Target, a DUF4410 domain-containing protein: MNVAKMAALLGLATMATGCVSLSRSAAVEDLPKDWKTEARVADVRLTRGDLKVTDGFDALFKQRVQAKLDGCAKGQRPLRLEVKLDRFDKANPAMTALVGGANVLRSQARLVDVRTGKTVGDYAIGKTIVGSRLAVIKMGEAEEQLSDAFGEELCAQAFPAAVASR

Starting binder, a 66-residue minibinder: DDEEIKKELAAFIQKVFDEEDDDDDDDFGYAKRIAFLVDSFFKENGVDFDDFLKRNGGKPIEITAA

The predicted pose of the binder on its target:
């Protein structure tokens, strides 16, 4: 009986170290009001060029960003999200352990009406995640962390009513 | 007074961004600089960075720069 509960008690010791999340984003062309309530994101496309990421990054980014957008864009009008990554900097593990670290993402996010091919939203998305020395493991998961942060920030920029209701 | 510290940090970060408005996108320079400056902010204010983050319940402290 107590053996099964010992595993549950170990789960209570999760020590999530927080971070400082810095947003420097802007709407180049904000979604029209009707799109904000009626849209869903049907597809996520990524252009990143020669940025230093792992081989599995494109699939990871698409999956995590899609999950965030499914939470904030719950309409029926299909958009395609086209993301161009301009910067993706991973924190140095040794520096993170000494003075803290930063994971940096800069990007352009275009929301395209699937049916017409017209861009209906365009956002500059900038996120910097700063961790303390105790955040070495979390900061070492830069691809997951920044993909989630991108999705959250795009939701805040393009679908703010859904974010406010959370 | 954690809310006052958050406000001071946000003002500090905004000042840093204002001073780098004409900066190129120097990948290594920016990331290392911002990490160092945040660490220095907490040291100068006598606030333990890790303790401050723990008091925020392990959630990210969100700062928006203009």
């Amino acid at each position: 009986m107590n053996v099964a509960k010992m595993a549950a008690l170990l789960g209570l010791a999760t020590m999530a170290t927080g971070c400082v999340s810095l947003s420097r984003s802007a709407a180049v062309e904000d979604l029209p009001k009707d799109w904000k309530t009626e849209a869903r994101v049907a597809d996520v496309r990524l252009t990143r060029g020669d940025l230093k990421v792992t081989d599995g990054f494109d699939a990871l980014f698409k999956q995590r960003v899609q999950a965030k957008l499914d939470g904030c864009a719950k309409g029926q009008r299909p958009l395609r999200l086209e993301v161009k990554l301009d910067r993706f900097d991973k924190a140095n593990p040794a520096m993170t352990a000494l003075v803290g670290g930063a994971n940096v993402l800069r990007s352009q996010a275009r929301l395209v009406d699937v049916r017409t091919g017209k861009t209906v939203g365009d956002y500059a998305i900038g996120k910097t995640i700063v961790g303390s020395r105790l955040a070495v493991i979390k900061m070492g998961e830069a691809e997951e962390q920044l993909s989630d942060a991108f999705g959250e920030e795009l939701c805040a920029q393009a679908f703010p009513a859904a974010v406010a209701s959370r | 007074d954690d809310e006052e510290i958050k406000k001071e940090l946000a003002a500090f970060i905004q000042k840093v961004f204002d001073e780098e408005d004409d900066d190129d996108d120097d990948d290594f320079g920016y990331a290392k600089r911002i990490a160092f400056l945040v660490d220095s902010f907490f040291k100068e204010n006598g606030v333990d960075f890790d303790d401050f983050l723990k008091r925020n319940g392990g959630k990210p402290i969100e700062i928006t720069a203009a």

The site centres on the target strand from V20 to R24, which pairs with a binder strand. The binder's helices cover target V20, L22 and a neighbouring surface that includes G101, V104, T128 and V130, while an acidic binder loop faces target R87 and R106. Structures and effects alike are computed, with no lab measurement behind them.

## Design 1: I61V

Binder I61, in the strand, makes backbone hydrogen bonds with target C19 and S21 and rests against V20. If the binder is edited by I61V, it is predicted to bind less strongly, so the start remains the running best.

Valine keeps these contacts, but binder L9 loses target V20 and binder Y30 loses its hydrogen bond to target T128. The smaller side chain may let nearby packing shift.

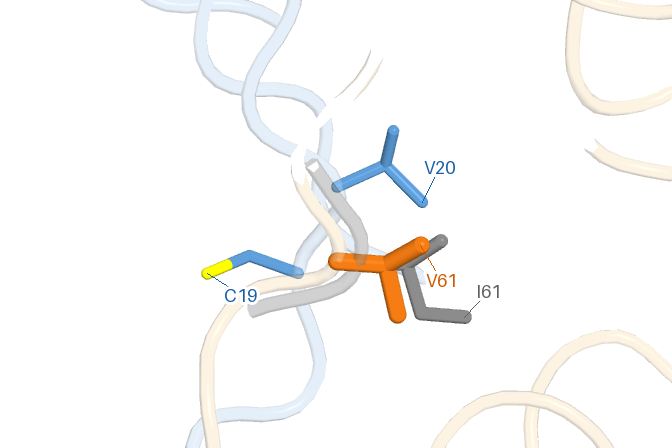
I61V beside target C19 and V20, with the old side chain in gray, the new one in orange and target residues in blue. The close-ups each come from a single predicted structure, whose polar contacts are dashed; the text goes by what most predictions agree on, which may be fewer bonds.

## Design 2: A65Y

Further along the strand, binder A65 pairs with the backbone of target S23. For the A65Y variant, the predicted strength of binding shrinks, and the replacement is dropped.

Tyrosine keeps the pairing and reaches target L22 and R24, while binder F49 loses target G131. The ring may be too bulky to fit without moving the rest of the binder.

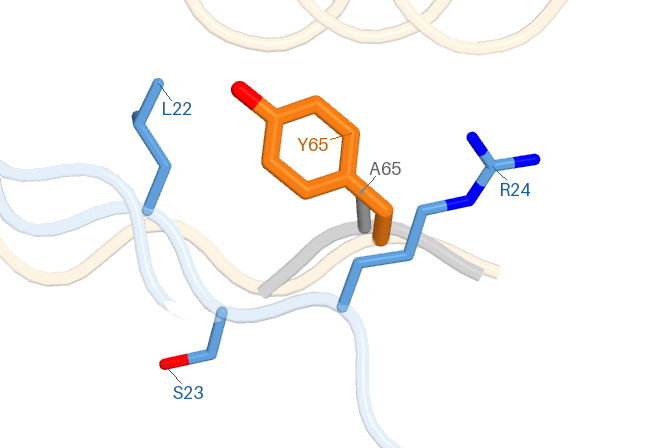
A65Y with target L22, S23 and R24.

## Design 3: D39K+K59L+A66M

Binder D39, in the second helix, forms a salt bridge with target R133. The binder's loop residues K59 and A66 graze target G18 and C19, and target R24, respectively. Put simply, the trio is expected to make the binder stick far less tightly, and it is discarded.

No reliable bound structure emerges. A lysine facing R133 could turn attraction into repulsion, but the three effects cannot be separated.

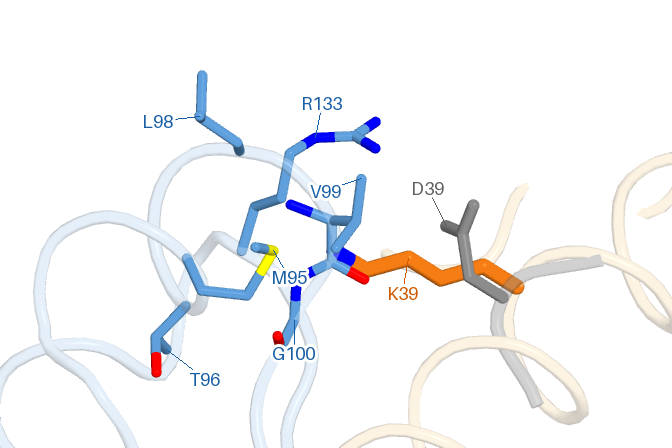
D39K laid onto the earlier design's pose, near target M95, V99 and R133.

## Design 4: D50S+G58I

Binder D50, in the third helix, hydrogen-bonds to target S132 and leans on L134. Binder G58, in a loop, skims target T17 and G18. In silico, D50S+G58I should lower affinity sharply, so the start stands.

Again the model cannot place the binder with confidence. Glycine allows turns that branched isoleucine resists, which may matter here, though D50S could also contribute.

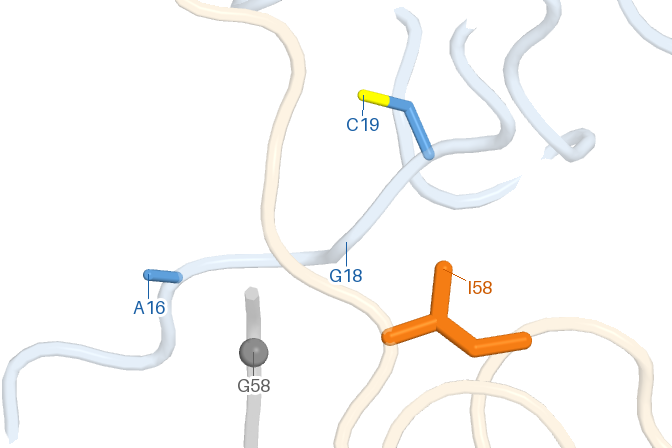
G58I laid onto the earlier design's pose, near target A16, G18 and C19.

## Design 5: I61V+A65V

Binder I61 and A65 pair with the target backbone from C19 to S23, and I61 also touches target V20. With both edited to valine, the binder is predicted to bind far more strongly. This becomes the running best.

V61 keeps the old contacts, V65 adds packing against target L22 and R24, and binder A66 gains a backbone hydrogen bond to R24. Only A65V separates this from design 1, so it earns the credit in this background. Valine favors strands and probably fills a space too tight for tyrosine.

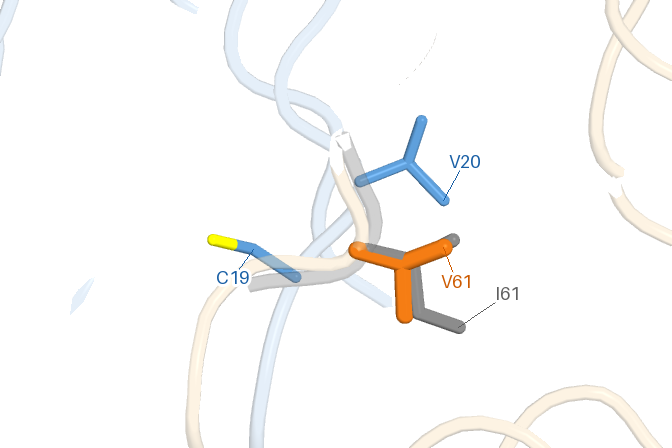
I61V next to target C19 and V20.

## Design 6: L53A

Binder L53, in the third helix, lies against target G18 and C19. For L53A, modelled binding weakens, and leucine stays.

Alanine reaches only G18. Despite some contacts gained by the second helix, the short side chain probably leaves this end of the target strand poorly covered.

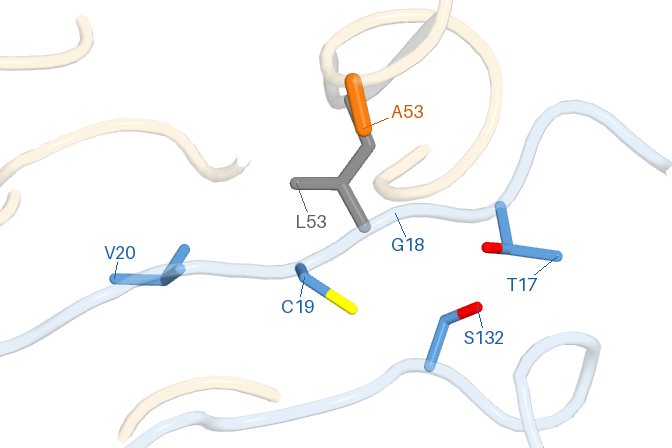
L53A among target T17, G18, C19, V20 and S132.

## Design 7: A35N+E62N+A66Q

Binder A35, in the second helix, sits on target G101. Binder E62 hydrogen-bonds to target S21 and forms a salt bridge with K127, though close to acidic E152. Binder A66 bonds to target R24 through its backbone. Together, the replacements are expected to loosen the binder's hold and are not kept.

The G101, S21 and R24 contacts survive, but the salt bridge goes and binder A31 leaves target A102. This design alone cannot show which replacement is responsible.

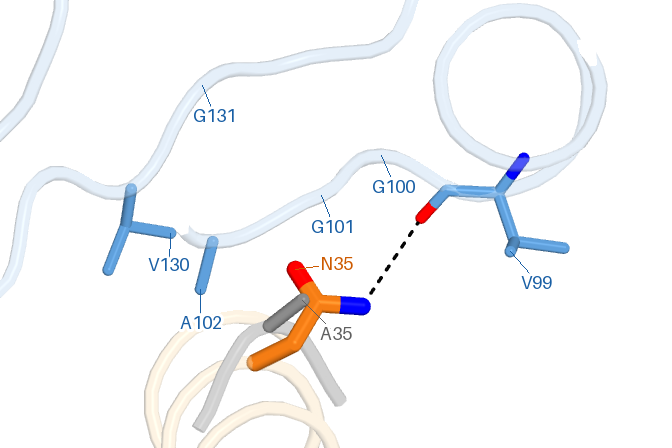
A35N near target G100, G101, A102 and V130.

## Design 8: K32D

Binder K32, in the second helix, rests on target M95. In silico, K32D should raise affinity, and it joins the running best.

Aspartate still touches M95 and adds a hydrogen bond to the backbone of target N92. That bond may help, as may a negative charge near a site rich in arginine and lysine.

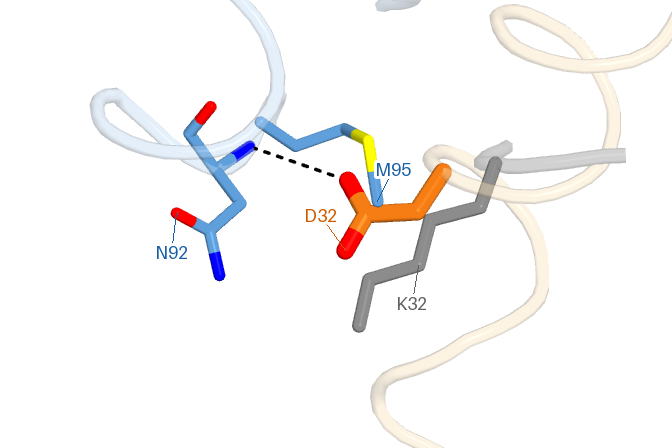
K32D with target N92 and M95.

## Design 9: E20N+V38F+L53M

Binder E20, in the acidic loop, forms a salt bridge with target R24. In the binder's helices, V38 touches target V130, and L53 touches target G18 and C19. If all three are replaced, the binder is predicted to bind far less strongly, so none is retained.

N20 has no lasting contact, M53 keeps leucine's partners, and F38 spreads across target V20, L22 and V130. Binder L9 and P60 lose target V20 and C19. Crowding by the ring and the missing salt bridge are both plausible causes.

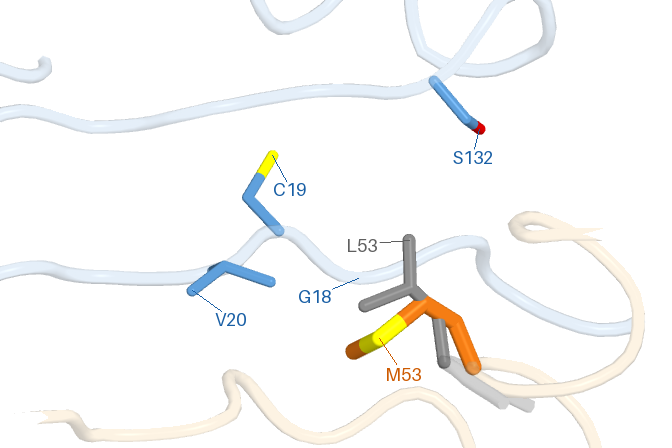
L53M beside target G18, C19, V20 and S132.

## Design 10: A35N

Binder A35 meets the target at G101, where there is no side chain to hold it off. For A35N alone, the computed strength of binding falls, and alanine stays.

Asparagine hydrogen-bonds to the backbone of target G100 and G101, but binder D32, I34 and D39 lose target M95, A102 and V99, respectively. The larger residue probably props the helix away, which could also explain design 7.

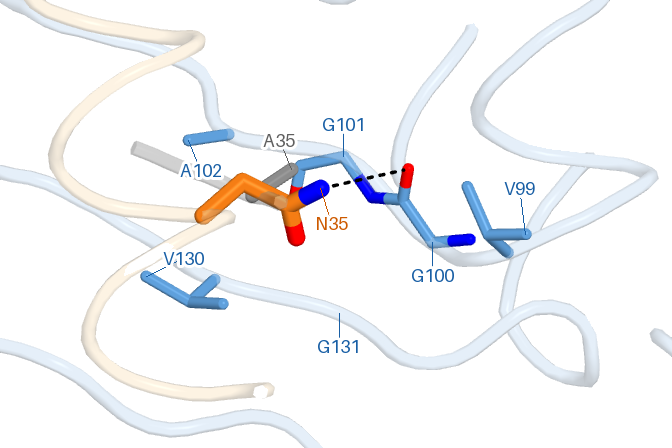
A35N against target V99, G100, G101 and A102.

## Design 11: I13M+Q14K+F36L

In the binder's first helix, I13 touches target L22 and Q14 has no regular partner. Binder F36, in the second helix, only brushes target V99. Put simply, this set is predicted to make the binder stick more tightly, and all three carry forward.

M13 stays on L22, and L36 nestles against target M95 and V99. K14 sits near the like charge of target R24, but binder D18 gains a salt bridge to that arginine. Better hydrophobic fit may contribute, although no replacement is tested alone.

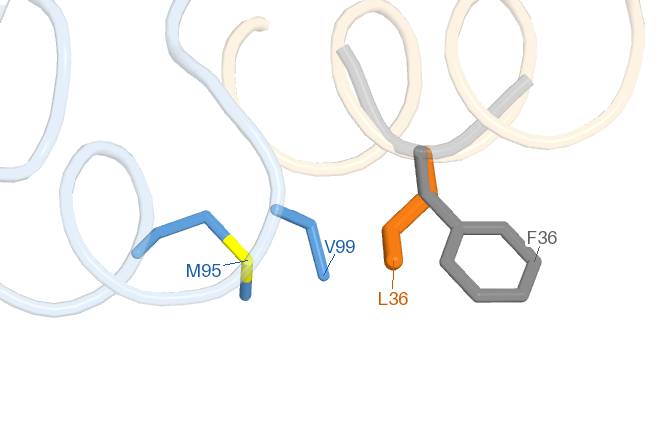
F36L with target M95 and V99.

## Design 12: G29S

Binder G29, in the loop just before the second helix, has no persistent target contact. In silico, G29S should increase affinity, and it enters the running best.

Serine makes no lasting contact either. Elsewhere, binder F17 gains target L22, and binder E20 and D21 engage target R106 and R87, while binder Y30 gives up target D89 and R106. The effect seems indirect, perhaps from steadying a flexible loop.

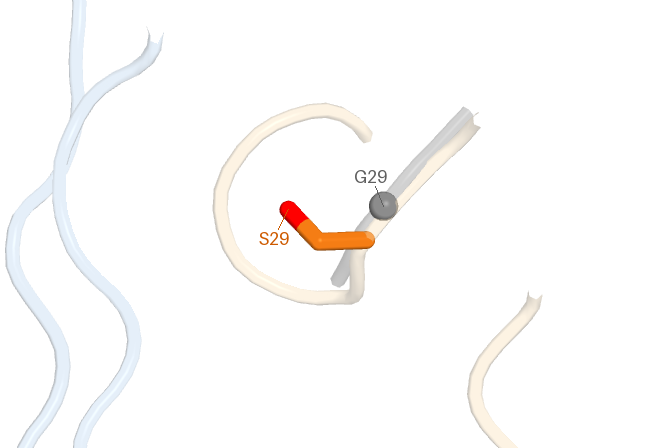
G29S, with no target residue close enough to draw.

## Design 13: E62N

Binder E62, in the strand, has a hydrogen bond to target S21 and a salt bridge to K127. Edited by E62N, the binder is predicted to bind about as strongly. The running best is unchanged.

Asparagine loses both interactions and only skims S21. They seem to add little, perhaps because water competes for them.

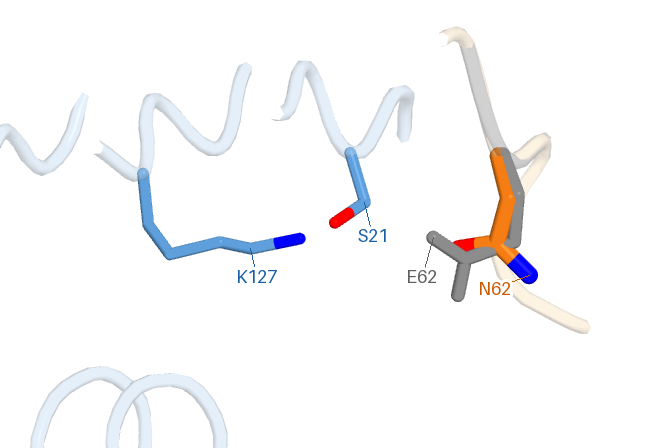
E62N with target S21 and K127.

## Design 14: D24R+I63A

Binder D24, in the acidic loop, forms a salt bridge with target R87, close to acidic D89. Binder I63 covers target V20 and L22 and pairs with the backbone of S21 and S23. For this variant, predicted binding declines, and both replacements are rejected.

The new arginine finds no stable partner, though binder D22 takes up a salt bridge with target R87. A63 keeps the pairing but loses the packing. That hydrophobic loss is a likely cause, but the charge reversal may share the blame.

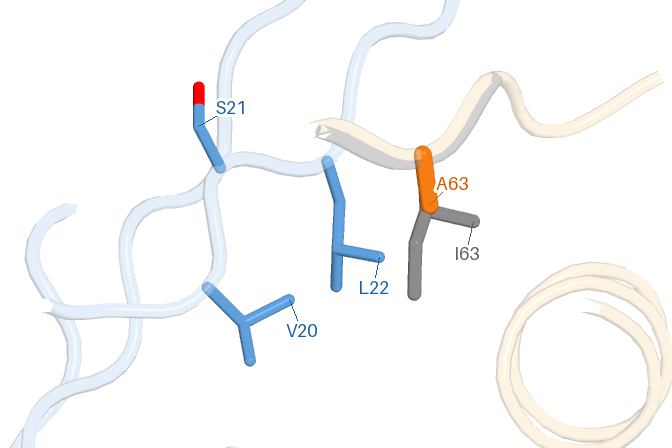
I63A over target V20, S21 and L22.

## Design 15: D39Y+G58E+A66V

Binder D39 now rests on target V99, binder G58 grazes target A16 to G18, and binder A66 bonds to target R24 through its backbone. The combination is expected to make the binder stick less tightly and is set aside.

Y39 and V66 keep those contacts, and E58 touches target T17, so the contacts do not explain the decline. As in design 4, the loop may need its glycine, but both designs also replace D39 or D50.

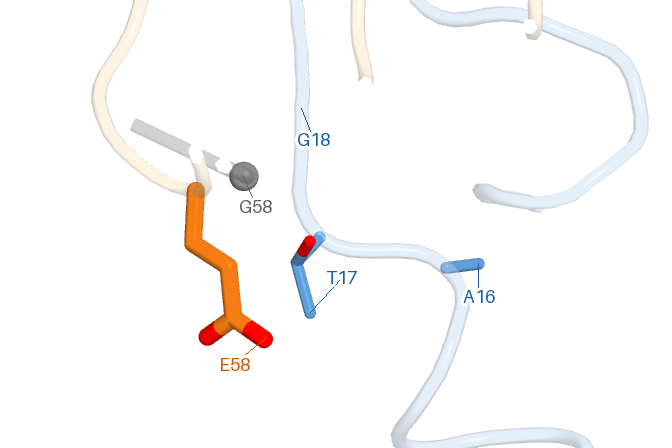
G58E near target A16, T17 and G18.

## Design 16: A66G

A66, the binder's last residue, holds a backbone hydrogen bond to target R24. In silico, A66G should leave affinity about the same, and it is not adopted.

Glycine makes the same bond, suggesting that the methyl group is dispensable.

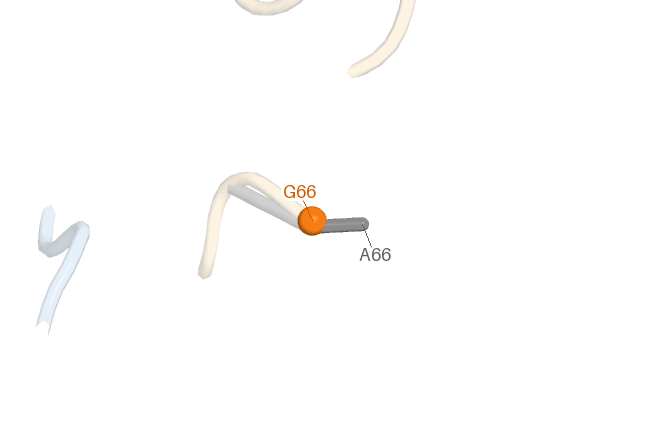
A66G, with no target residue near enough to be shown.

## Design 17: D50T

Binder D50 hydrogen-bonds to target S132 and touches L134. With D50T, the binder is predicted to bind about as strongly, so the running best keeps aspartate.

Threonine retains the L134 contact without the hydrogen bond. That bond therefore looks optional, which makes its loss a less likely explanation for design 4.

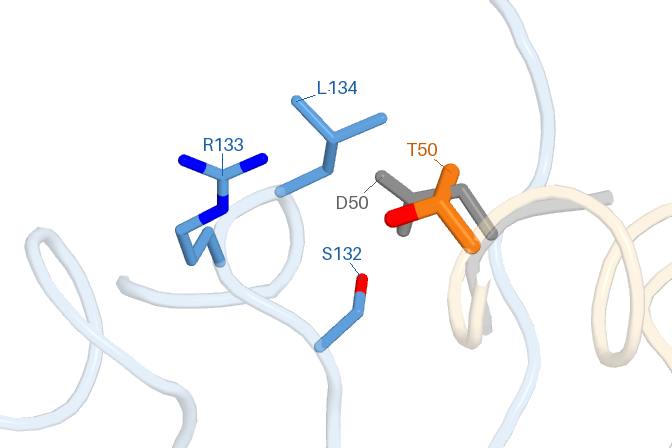
D50T beside target S132, R133 and L134.

## Design 18: F17N

Binder F17, in the first helix, lies across target L22, R24 and T128. For F17N, the modelled strength of binding drops, and phenylalanine stays.

Asparagine touches R24 and gains a backbone hydrogen bond with it, but leaves L22 and T128. Binder V65 and A66 also lose target R24. A small polar group probably cannot replace the ring's broad hydrophobic cover.

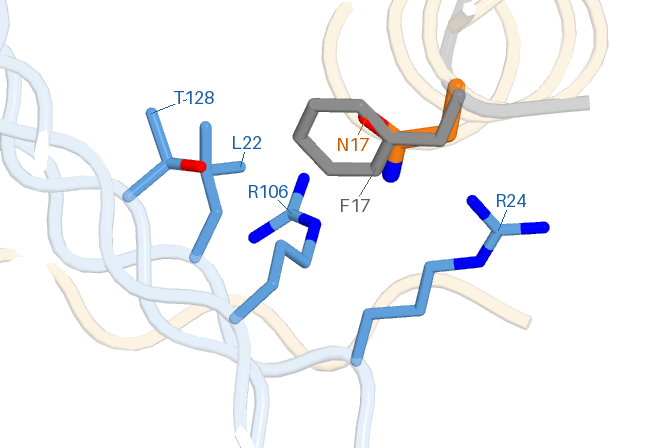
F17N with target L22, R24, R106 and T128.

## The best design

The overall best is design 12, which carries I13M+Q14K+G29S+K32D+F36L+I61V+A65V. It is predicted to bind far more strongly than the start, with a confidently modelled interface.

Final binder: DDEEIKKELAAFMKKVFDEEDDDDDDDFSYADRIALLVDSFFKENGVDFDDFLKRNGGKPVEITVA

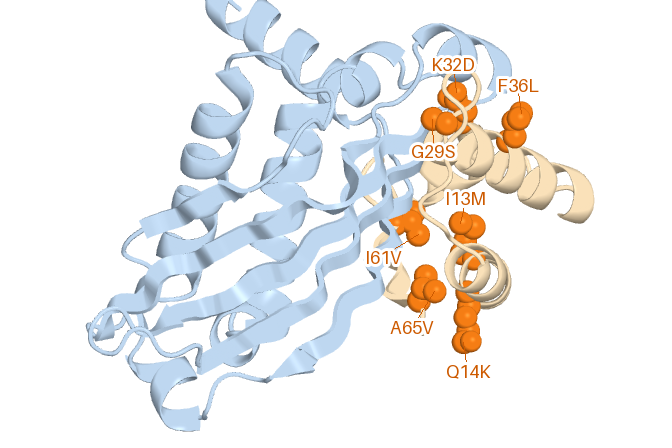
The whole final complex, with the target in pale blue, the binder in pale orange and side chains that differ from the start as orange spheres.

## What this target wants

The predictions favor a binder strand whose positions 61, 63 and 65 pair with target C19 to S23, with hydrophobic side chains covering target V20 and L22. Valine suits binder position 65, at least alongside V61. Binder F17 and L53 appear to need their hydrophobic bulk, and probably I63 too.

In the binder's second helix, they favor small alanine at 35 against target G101, aspartate at 32 and serine just before the helix at 29. L36 against target M95 and V99 belongs to a favorable set. The acidic loop complements target R87 and R106, while binder positions 50, 62 and 66 tolerate threonine, asparagine and glycine, respectively.

The predictions argue against tyrosine at binder position 65, I61V on its own, and asparagine at 17 or 35, where new hydrogen bonds come at the cost of packing. On weaker evidence from combined replacements, they also discourage a ring at 38, positive charge at 24 or 39, and replacing G58.